# Design review: a nanobody against a Bacillus YbaB/EbfC protein

The starting design was a nanobody that sat across the helices of a Bacillus YbaB/EbfC family nucleoid-associated protein. All structures and effects on binding here are computed estimates, untested by experiment.

Target sequence: MNESRFEKLRSDVFSYFNNEEFEPIEVTEKELVTLTIDENFQVKNLSIQANTNSFDIYQLEKGLIVAFNKAVQKVADLHGKRLSETILKNRSN

Starting nanobody: QVQLVESGGGLVQAGGSLRLSCAASGRILRLLFMGWFRQAPGKERESVAAIDMYLGITHYADSVKGRFTISRDNSKNTVYLQMNSLKPEDTAVYYCAAIFLGGPGAGGPQEYWGQGTQVTVSS

The predicted pose of the binder on its target:
């Protein structure tokens, strides 16, 4: 039985996701919203800095959407990076 | 839903060239890997080439090294297989496959396969 190179890469990908952990990622949007998100796309903390003299609920709502979407994309990109580095390291060994 | 659309197959004389394309579309948060497989009549499917979408690290079957080149365009979620110096033994249905993250609610990595494109190399 011959094992294909793609089957090995597939196995490495799924093993990576079963075992990989990293420190939560922090995203801040316009000094208004800060959130942290983990490797499983779970928000771990949310902090809102609002000035009562200049508060705008619609601006806050937009900031939250932007912050969350940025955080999700950053986690996805970090997975792509760490996975590629893991495979490169395994290839050289 | 996710779709892989293959194109570029066809009939070519030995020594000629073809370029395959595979475009991924749908609910894709991040492509992780894409690759090409082939299956000739009466043979098992075999890997041809693969590429990771972040660093662009490539992998090739020994039978195609130096003749085939895999490349990617992340802005289009697309991979290409440039096939040069084609031989009759390269005749097969070529399949594209992808491994990707679908989004926060999709669970872990997901895998999808194209329907294949025929490559025929005549003597």
């Amino acid at each position: 039985m011959n094992e294909s190179r793609f089957e090995k890469l597939r196995s490495d990908v799924f093993s990576y996701f079963n075992n990989e952990e990293f420190e939560p990622i922090e995203v801040t949007e316009k000094e208004l919203v800060t959130l942290t998100i983990d490797e499983n796309f779970q928000v771990k903390n949310l902090s809102i800095q609002a000035n009562t003299n200049s508060f705008d609920i619609y601006q806050l709502e937009k900031g939250l959407i932007v912050a969350f979407n940025k955080a999700v994309q950053k986690v996805a990109d970090l997975h792509g990076k760490r996975l590629s580095e893991t495979i490169l390291k395994n290839r050289s060994n | 839903q996710v779709q892989l659309v293959e194109s570029g197959g066809g009939l070519v004389q030995a020594g000629g060239s073809l370029r395959l394309s595979c475009a991924a579309s749908g609910r894709i948060l991040r492509l992780l890997f894409m690759g090409w497989f082939r299956q000739a009549p009466g043979k098992e499917r075999e890997s041809v080439a693969a590429i990771d979408m972040y660093l662009g690290i490539t992998h090739y079957a020994d039978s195609v090294k130096g003749r085939f080149t895999i490349s990617r365009d992340n802005s289009k979620n697309t991979v290409y297989l440039q096939m040069n110096s084609l031989k009759p033994e390269d005749t097969a249905v070529y399949y594209c496959a992808a491994i990707f993250l679908g989004g926060p609610g999709a669970g872990g990595p997901q895998e999808y396969w194209g329907q294949g494109t025929q490559v025929t190399v005549s003597s």

Numbering is sequential along each chain, without an antibody scheme. CDR1 and CDR3 covered a largely hydrophobic target surface, including Val13, Phe17, Phe41, Val72 and Ala76, while CDR2 lay along the target's Gly80 to Arg91. Binder Arg30 and Glu111 formed salt bridges with target Asp77 and Arg10, respectively. Mutations always refer to the binder.

## 1. Leu101Pro

Leu101Pro came out far behind the start in the prediction. The CDR3 leucine had nestled against target Phe17, Ala76 and His79; with proline, no reliable binding arrangement emerged. Proline's shorter reach and constrained backbone probably suited this site poorly.

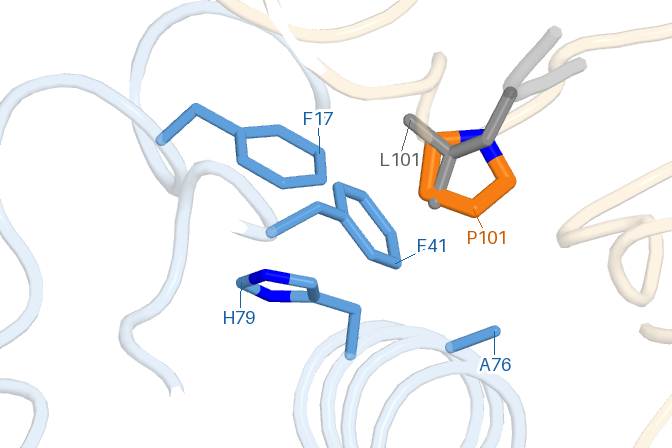
Leu101Pro near target Phe17, Phe41, Ala76 and His79, with the old side chain gray, the new one orange and target residues blue. Throughout, dashed lines are the polar contacts of just the one model drawn; the discussion ignores those that don't recur across predictions.

## 2. Ile57Thr + His59Trp

In the prediction, Ile57Thr + His59Trp came out ahead and became the running best. In CDR2, Thr57 kept isoleucine's contact with target Arg91 but lost Leu88. His59 had touched target Leu9, and tryptophan also reached Arg5 and Ile87. The larger ring plausibly buried more hydrophobic surface, though neither mutation was tested alone.

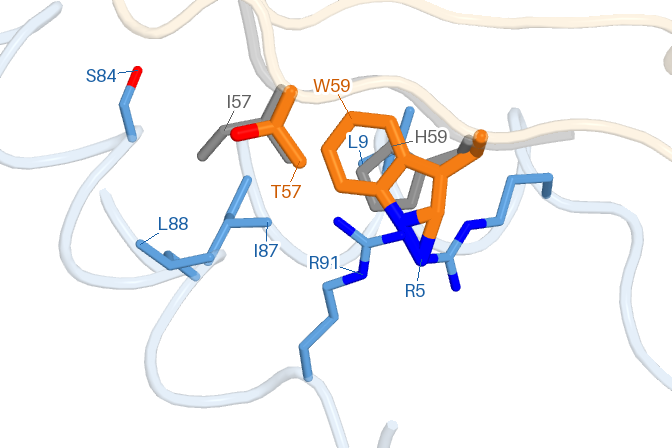
Ile57Thr + His59Trp near target Arg5, Leu9, Ile87, Leu88 and Arg91.

## 3. Asp52Gly

Asp52Gly fell far behind the running best in the prediction. The CDR2 aspartate had hydrogen-bonded to target Ser84, and the glycine design could not be placed with confidence. Removing that bond while making the loop more flexible may have unsettled CDR2.

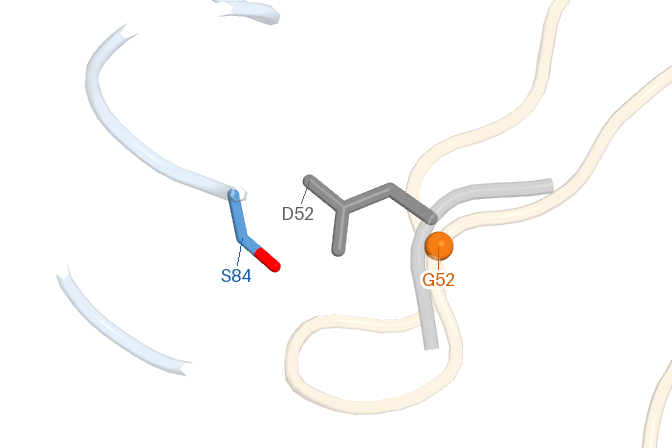
Asp52Gly beside target Ser84.

## 4. Leu29Asn + Leu32Lys

The prediction put Leu29Asn + Leu32Lys far behind. In CDR1, Leu29 had contacted target Phe41, Val72, Gln73 and Ala76, with a backbone hydrogen bond to Gln73; asparagine retained only Val72. Lys32 kept target Leu83, lost Phe17 and hydrogen-bonded to Ser84 and the Gly80 backbone. The binder shifted, and its Arg30 salt bridge broke. The new polar bonds apparently could not replace the lost hydrophobic contacts.

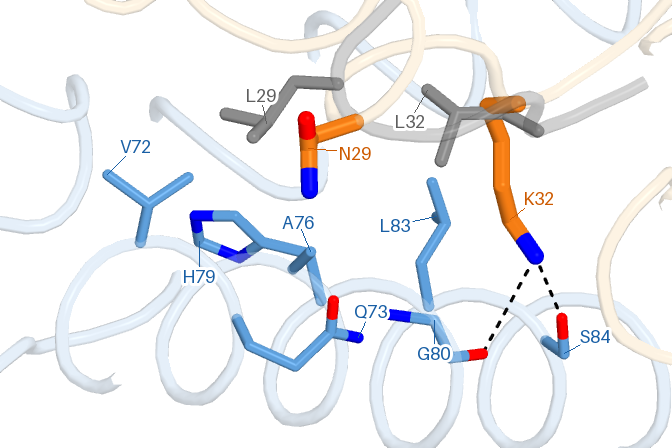
Leu29Asn + Leu32Lys near target Val72, Gln73, Ala76, Gly80, Leu83 and Ser84.

## 5. Leu55Val

Leu55Val came out about level in the prediction and was not kept. Both side chains rested against target Ser84, suggesting that this CDR2 position did not need leucine's length. Neighboring Asp52 and Tyr54 fitted less closely against that serine, at no evident cost.

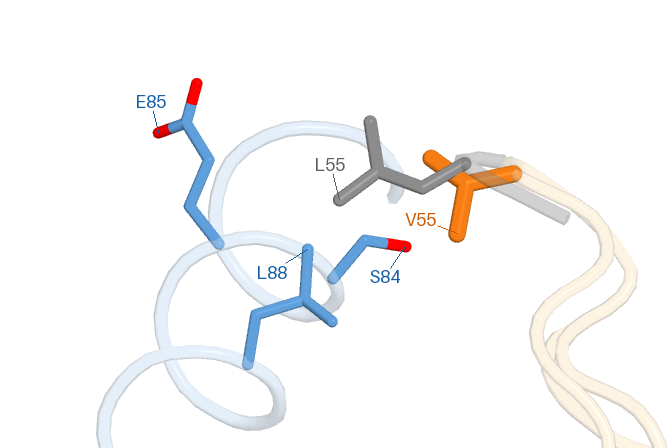
Leu55Val near target Ser84, Glu85 and Leu88.

## 6. Ile99Tyr + Pro109Met

With Ile99Tyr + Pro109Met, the design came out behind in the prediction. In CDR3, Tyr99 kept target Arg10 and Val13 but lost Phe6, while Met109 kept Val13 and Phe17 but lost Phe14. Binder Ala106 picked up Phe14, but Leu32 and Phe33 lost hydrophobic contacts. The larger side chains may have disturbed how the loops fitted together.

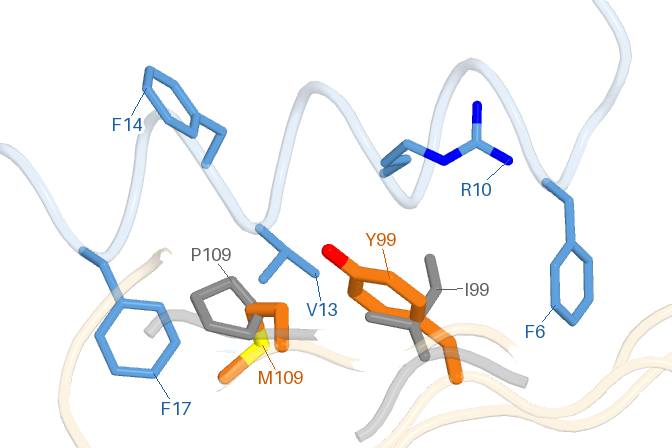
Ile99Tyr + Pro109Met near target Phe6, Arg10, Val13, Phe14 and Phe17.

## 7. Tyr54Asp + Pro104Tyr

Tyr54Asp + Pro104Tyr finished behind the running best in the prediction. The CDR2 tyrosine had lain across target Gly80, Lys81 and Ser84, which aspartate only grazed. In CDR3, Tyr104 met target Phe41 and Val72, as proline had. Losing the broad ring at 54 was the more visible cost, although either mutation could have contributed.

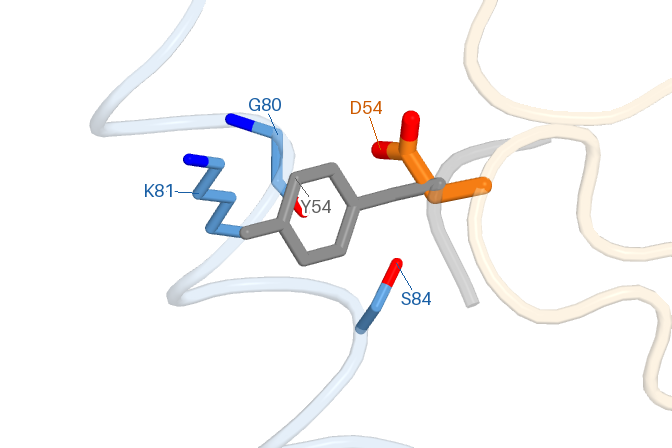
Tyr54Asp near target Gly80, Lys81 and Ser84.

## 8. Ile99Tyr + Leu101Tyr

Ile99Tyr + Leu101Tyr came out far behind in the prediction. This time Tyr99 preserved isoleucine's contacts and added a hydrogen bond to target Arg10. Tyr101 kept target Ala76 and touched His79, but lost Phe17. That loss may have mattered, though both designs containing Tyr99 trailed, leaving the cause shared or uncertain.

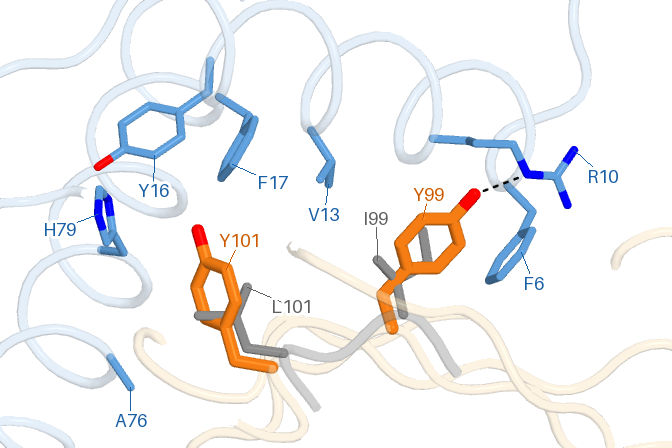
Ile99Tyr + Leu101Tyr near target Phe6, Arg10, Val13, Phe17, Ala76 and His79.

## 9. Phe33Val

Phe33Val moved ahead in the prediction and joined the running best. The CDR1 phenylalanine had contacted target Leu9, Val13, Leu83 and Ile87, whereas valine touched Phe6. Binder Leu55 gained a backbone hydrogen bond to target Ser84 and contact with Glu85. Despite its broad contacts, the ring may have kept CDR2 from settling against the helix.

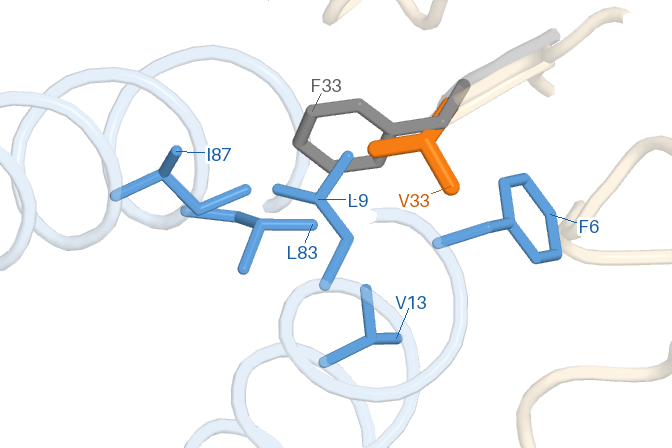
Phe33Val near target Phe6, Leu9, Val13, Leu83 and Ile87.

## 10. Arg30Ser + Pro109Val

The prediction placed Arg30Ser + Pro109Val behind the running best. In CDR1, serine exchanged the salt bridge with target Asp77 for a hydrogen bond to the Ala76 backbone, and neighboring Leu29 lost its hold on Val72, Gln73 and Ala76. Val109 preserved proline's contacts with target Val13, Phe14 and Phe17, making the loosened CDR1 the likelier explanation.

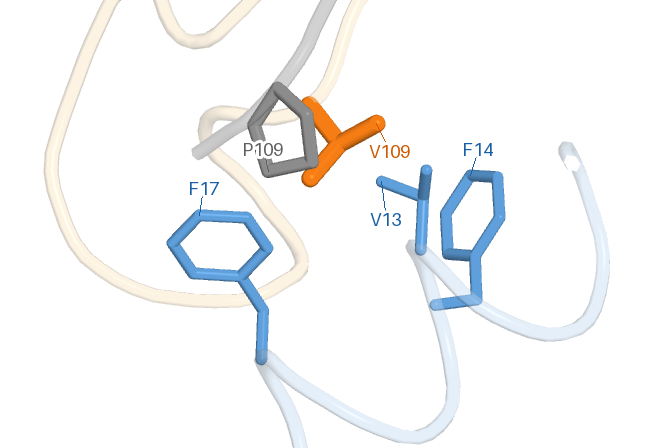
Pro109Val near target Val13, Phe14 and Phe17.

## 11. Arg30Tyr + Leu101Ile

Arg30Tyr + Leu101Ile landed far behind in the prediction. Tyr30 reached target Phe41 and hydrogen-bonded to the Ala76 backbone, but the Asp77 salt bridge was gone and binder Leu29 again lost contacts. Ile101 kept target Phe17 and His79 while trading Ala76 for Phe41. The recurring pattern suggested that Arg30 helped seat CDR1, although isoleucine's different branching may also have hurt.

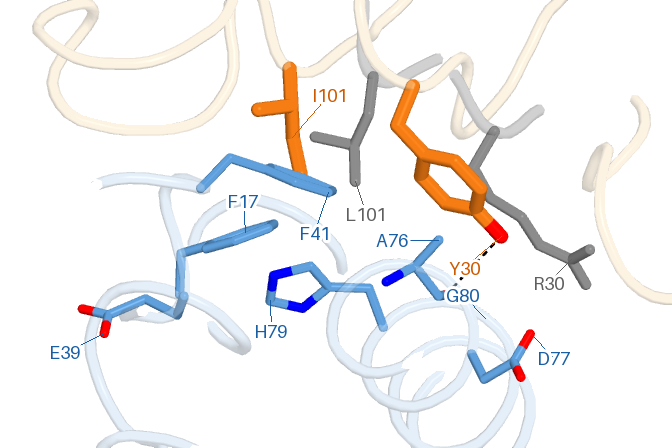
Arg30Tyr + Leu101Ile near target Phe17, Phe41, Ala76, Asp77 and His79.

## 12. Leu29Pro

Leu29Pro came out far behind in the prediction. Leucine had fitted against target Phe41, Val72 and Ala76, with its backbone bonded to Gln73; the proline design had no dependable placement. Proline lacks both leucine's reach and a backbone NH, and either could have mattered.

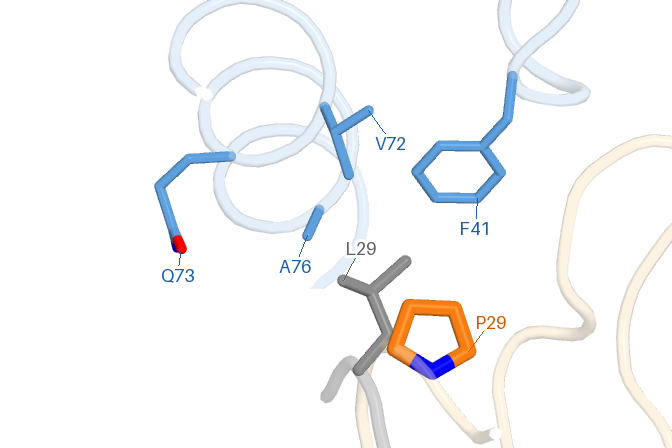
Leu29Pro near target Phe41, Val72, Gln73 and Ala76.

## 13. Gly35Arg + Thr58Tyr

Gly35Arg + Thr58Tyr came out ahead in the prediction, and both were carried forward. In CDR1, Gly35 had only brushed target Phe6, while arginine brought a positive charge near target Arg10, normally unfavorable. In CDR2, Tyr58 kept threonine's backbone hydrogen bond to target Arg91. These contacts did not explain the gain. It may have arisen in the framework, where binder Ser47 now hydrogen-bonded to target Glu3 and touched Phe6.

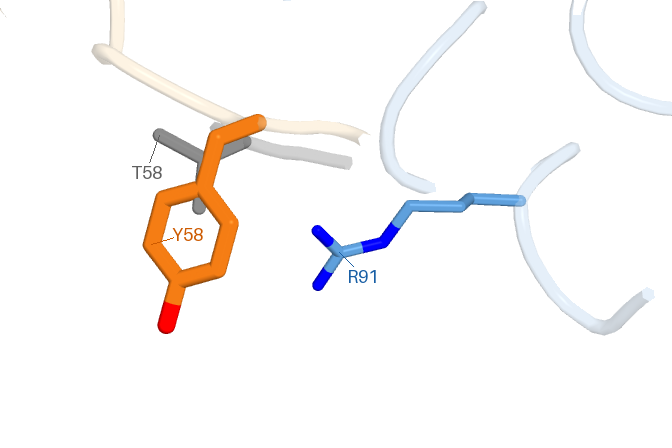
Thr58Tyr beside target Arg91.

## 14. Val33Leu

Val33Leu stayed roughly even with the running best in the prediction, so valine remained. Leucine pressed against target Leu9 and Val13, which valine had only skimmed, but binder Tyr60 and Asp62 lost backbone hydrogen bonds to target Arg5 and Asn2. Gains and losses may have balanced, with either aliphatic side chain fitting here.

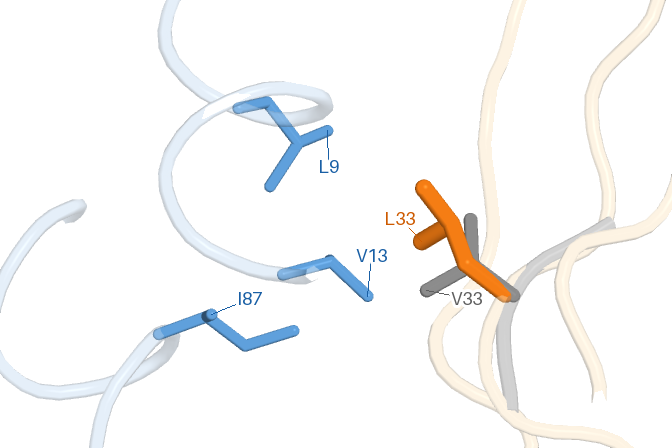
Val33Leu near target Leu9, Val13 and Ile87.

## 15. Leu29Phe + Asp52Lys

Leu29Phe + Asp52Lys dropped far behind in the prediction. No trustworthy arrangement was found to replace Leu29's fit against target Phe41, Val72 and Ala76 or Asp52's bond to Ser84. Phenylalanine may have been too bulky, and lysine cannot accept a hydrogen bond as aspartate does. Both positions had already been sensitive to single mutations.

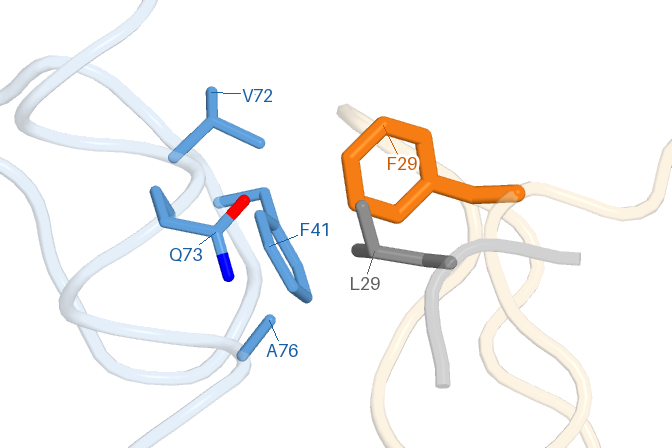
Leu29Phe near target Phe41, Val72, Gln73 and Ala76.

## 16. Tyr58Arg + Ile99Ala

For Tyr58Arg + Ile99Ala, the prediction came out far behind the running best. Arg58 retained the backbone hydrogen bond to target Arg91, while Ala99 kept target Phe14 but lost Val13. Alanine may have left a hydrophobic gap, and the added charge near Arg91 may also have been costly.

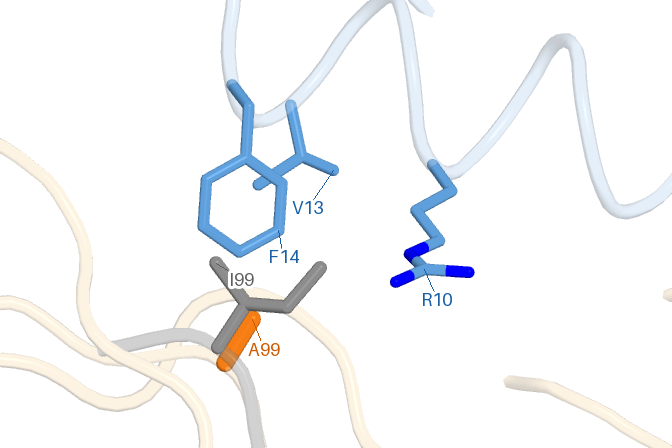
Ile99Ala near target Arg10, Val13 and Phe14.

## What this target wants

The overall best was design 13, carrying Phe33Val + Gly35Arg + Ile57Thr + Thr58Tyr + His59Trp. It came out far ahead of the start in the prediction, with a confidently modeled interface.

Final nanobody: QVQLVESGGGLVQAGGSLRLSCAASGRILRLLVMRWFRQAPGKERESVAAIDMYLGTYWYADSVKGRFTISRDNSKNTVYLQMNSLKPEDTAVYYCAAIFLGGPGAGGPQEYWGQGTQVTVSS

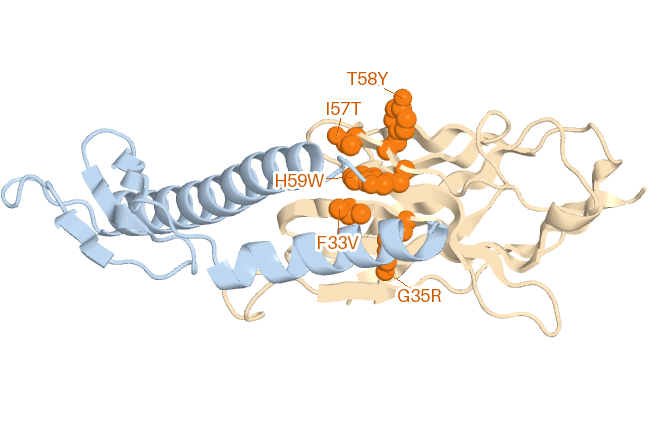
The whole final complex, with the target pale blue, the binder pale orange and side chains that differ from the start as orange spheres.

The predictions favored keeping binder Leu29 against target Phe41, Val72 and Ala76, Leu101 against Phe17, Ala76 and His79, and Asp52 bonded to Ser84. Every replacement at these positions came in a design that fell far behind. Paired mutations gave less direct support for binder Arg30 opposite target Asp77, Leu32 against Phe17 and Leu83, Tyr54 over Gly80 and Lys81, and a medium hydrophobic side chain such as Ile99 near Val13 and Phe14.

Valine or leucine suited binder position 33, with valine favored over phenylalanine, and either served at 55. Trp59 over target Leu9 and Ile87 was favored together with Thr57, as was Arg35 together with Tyr58.

The predictions argued against proline at 29 or 101, glycine at 52, and trading the binder's hydrophobic contacts or its Arg30 salt bridge for new hydrogen bonds.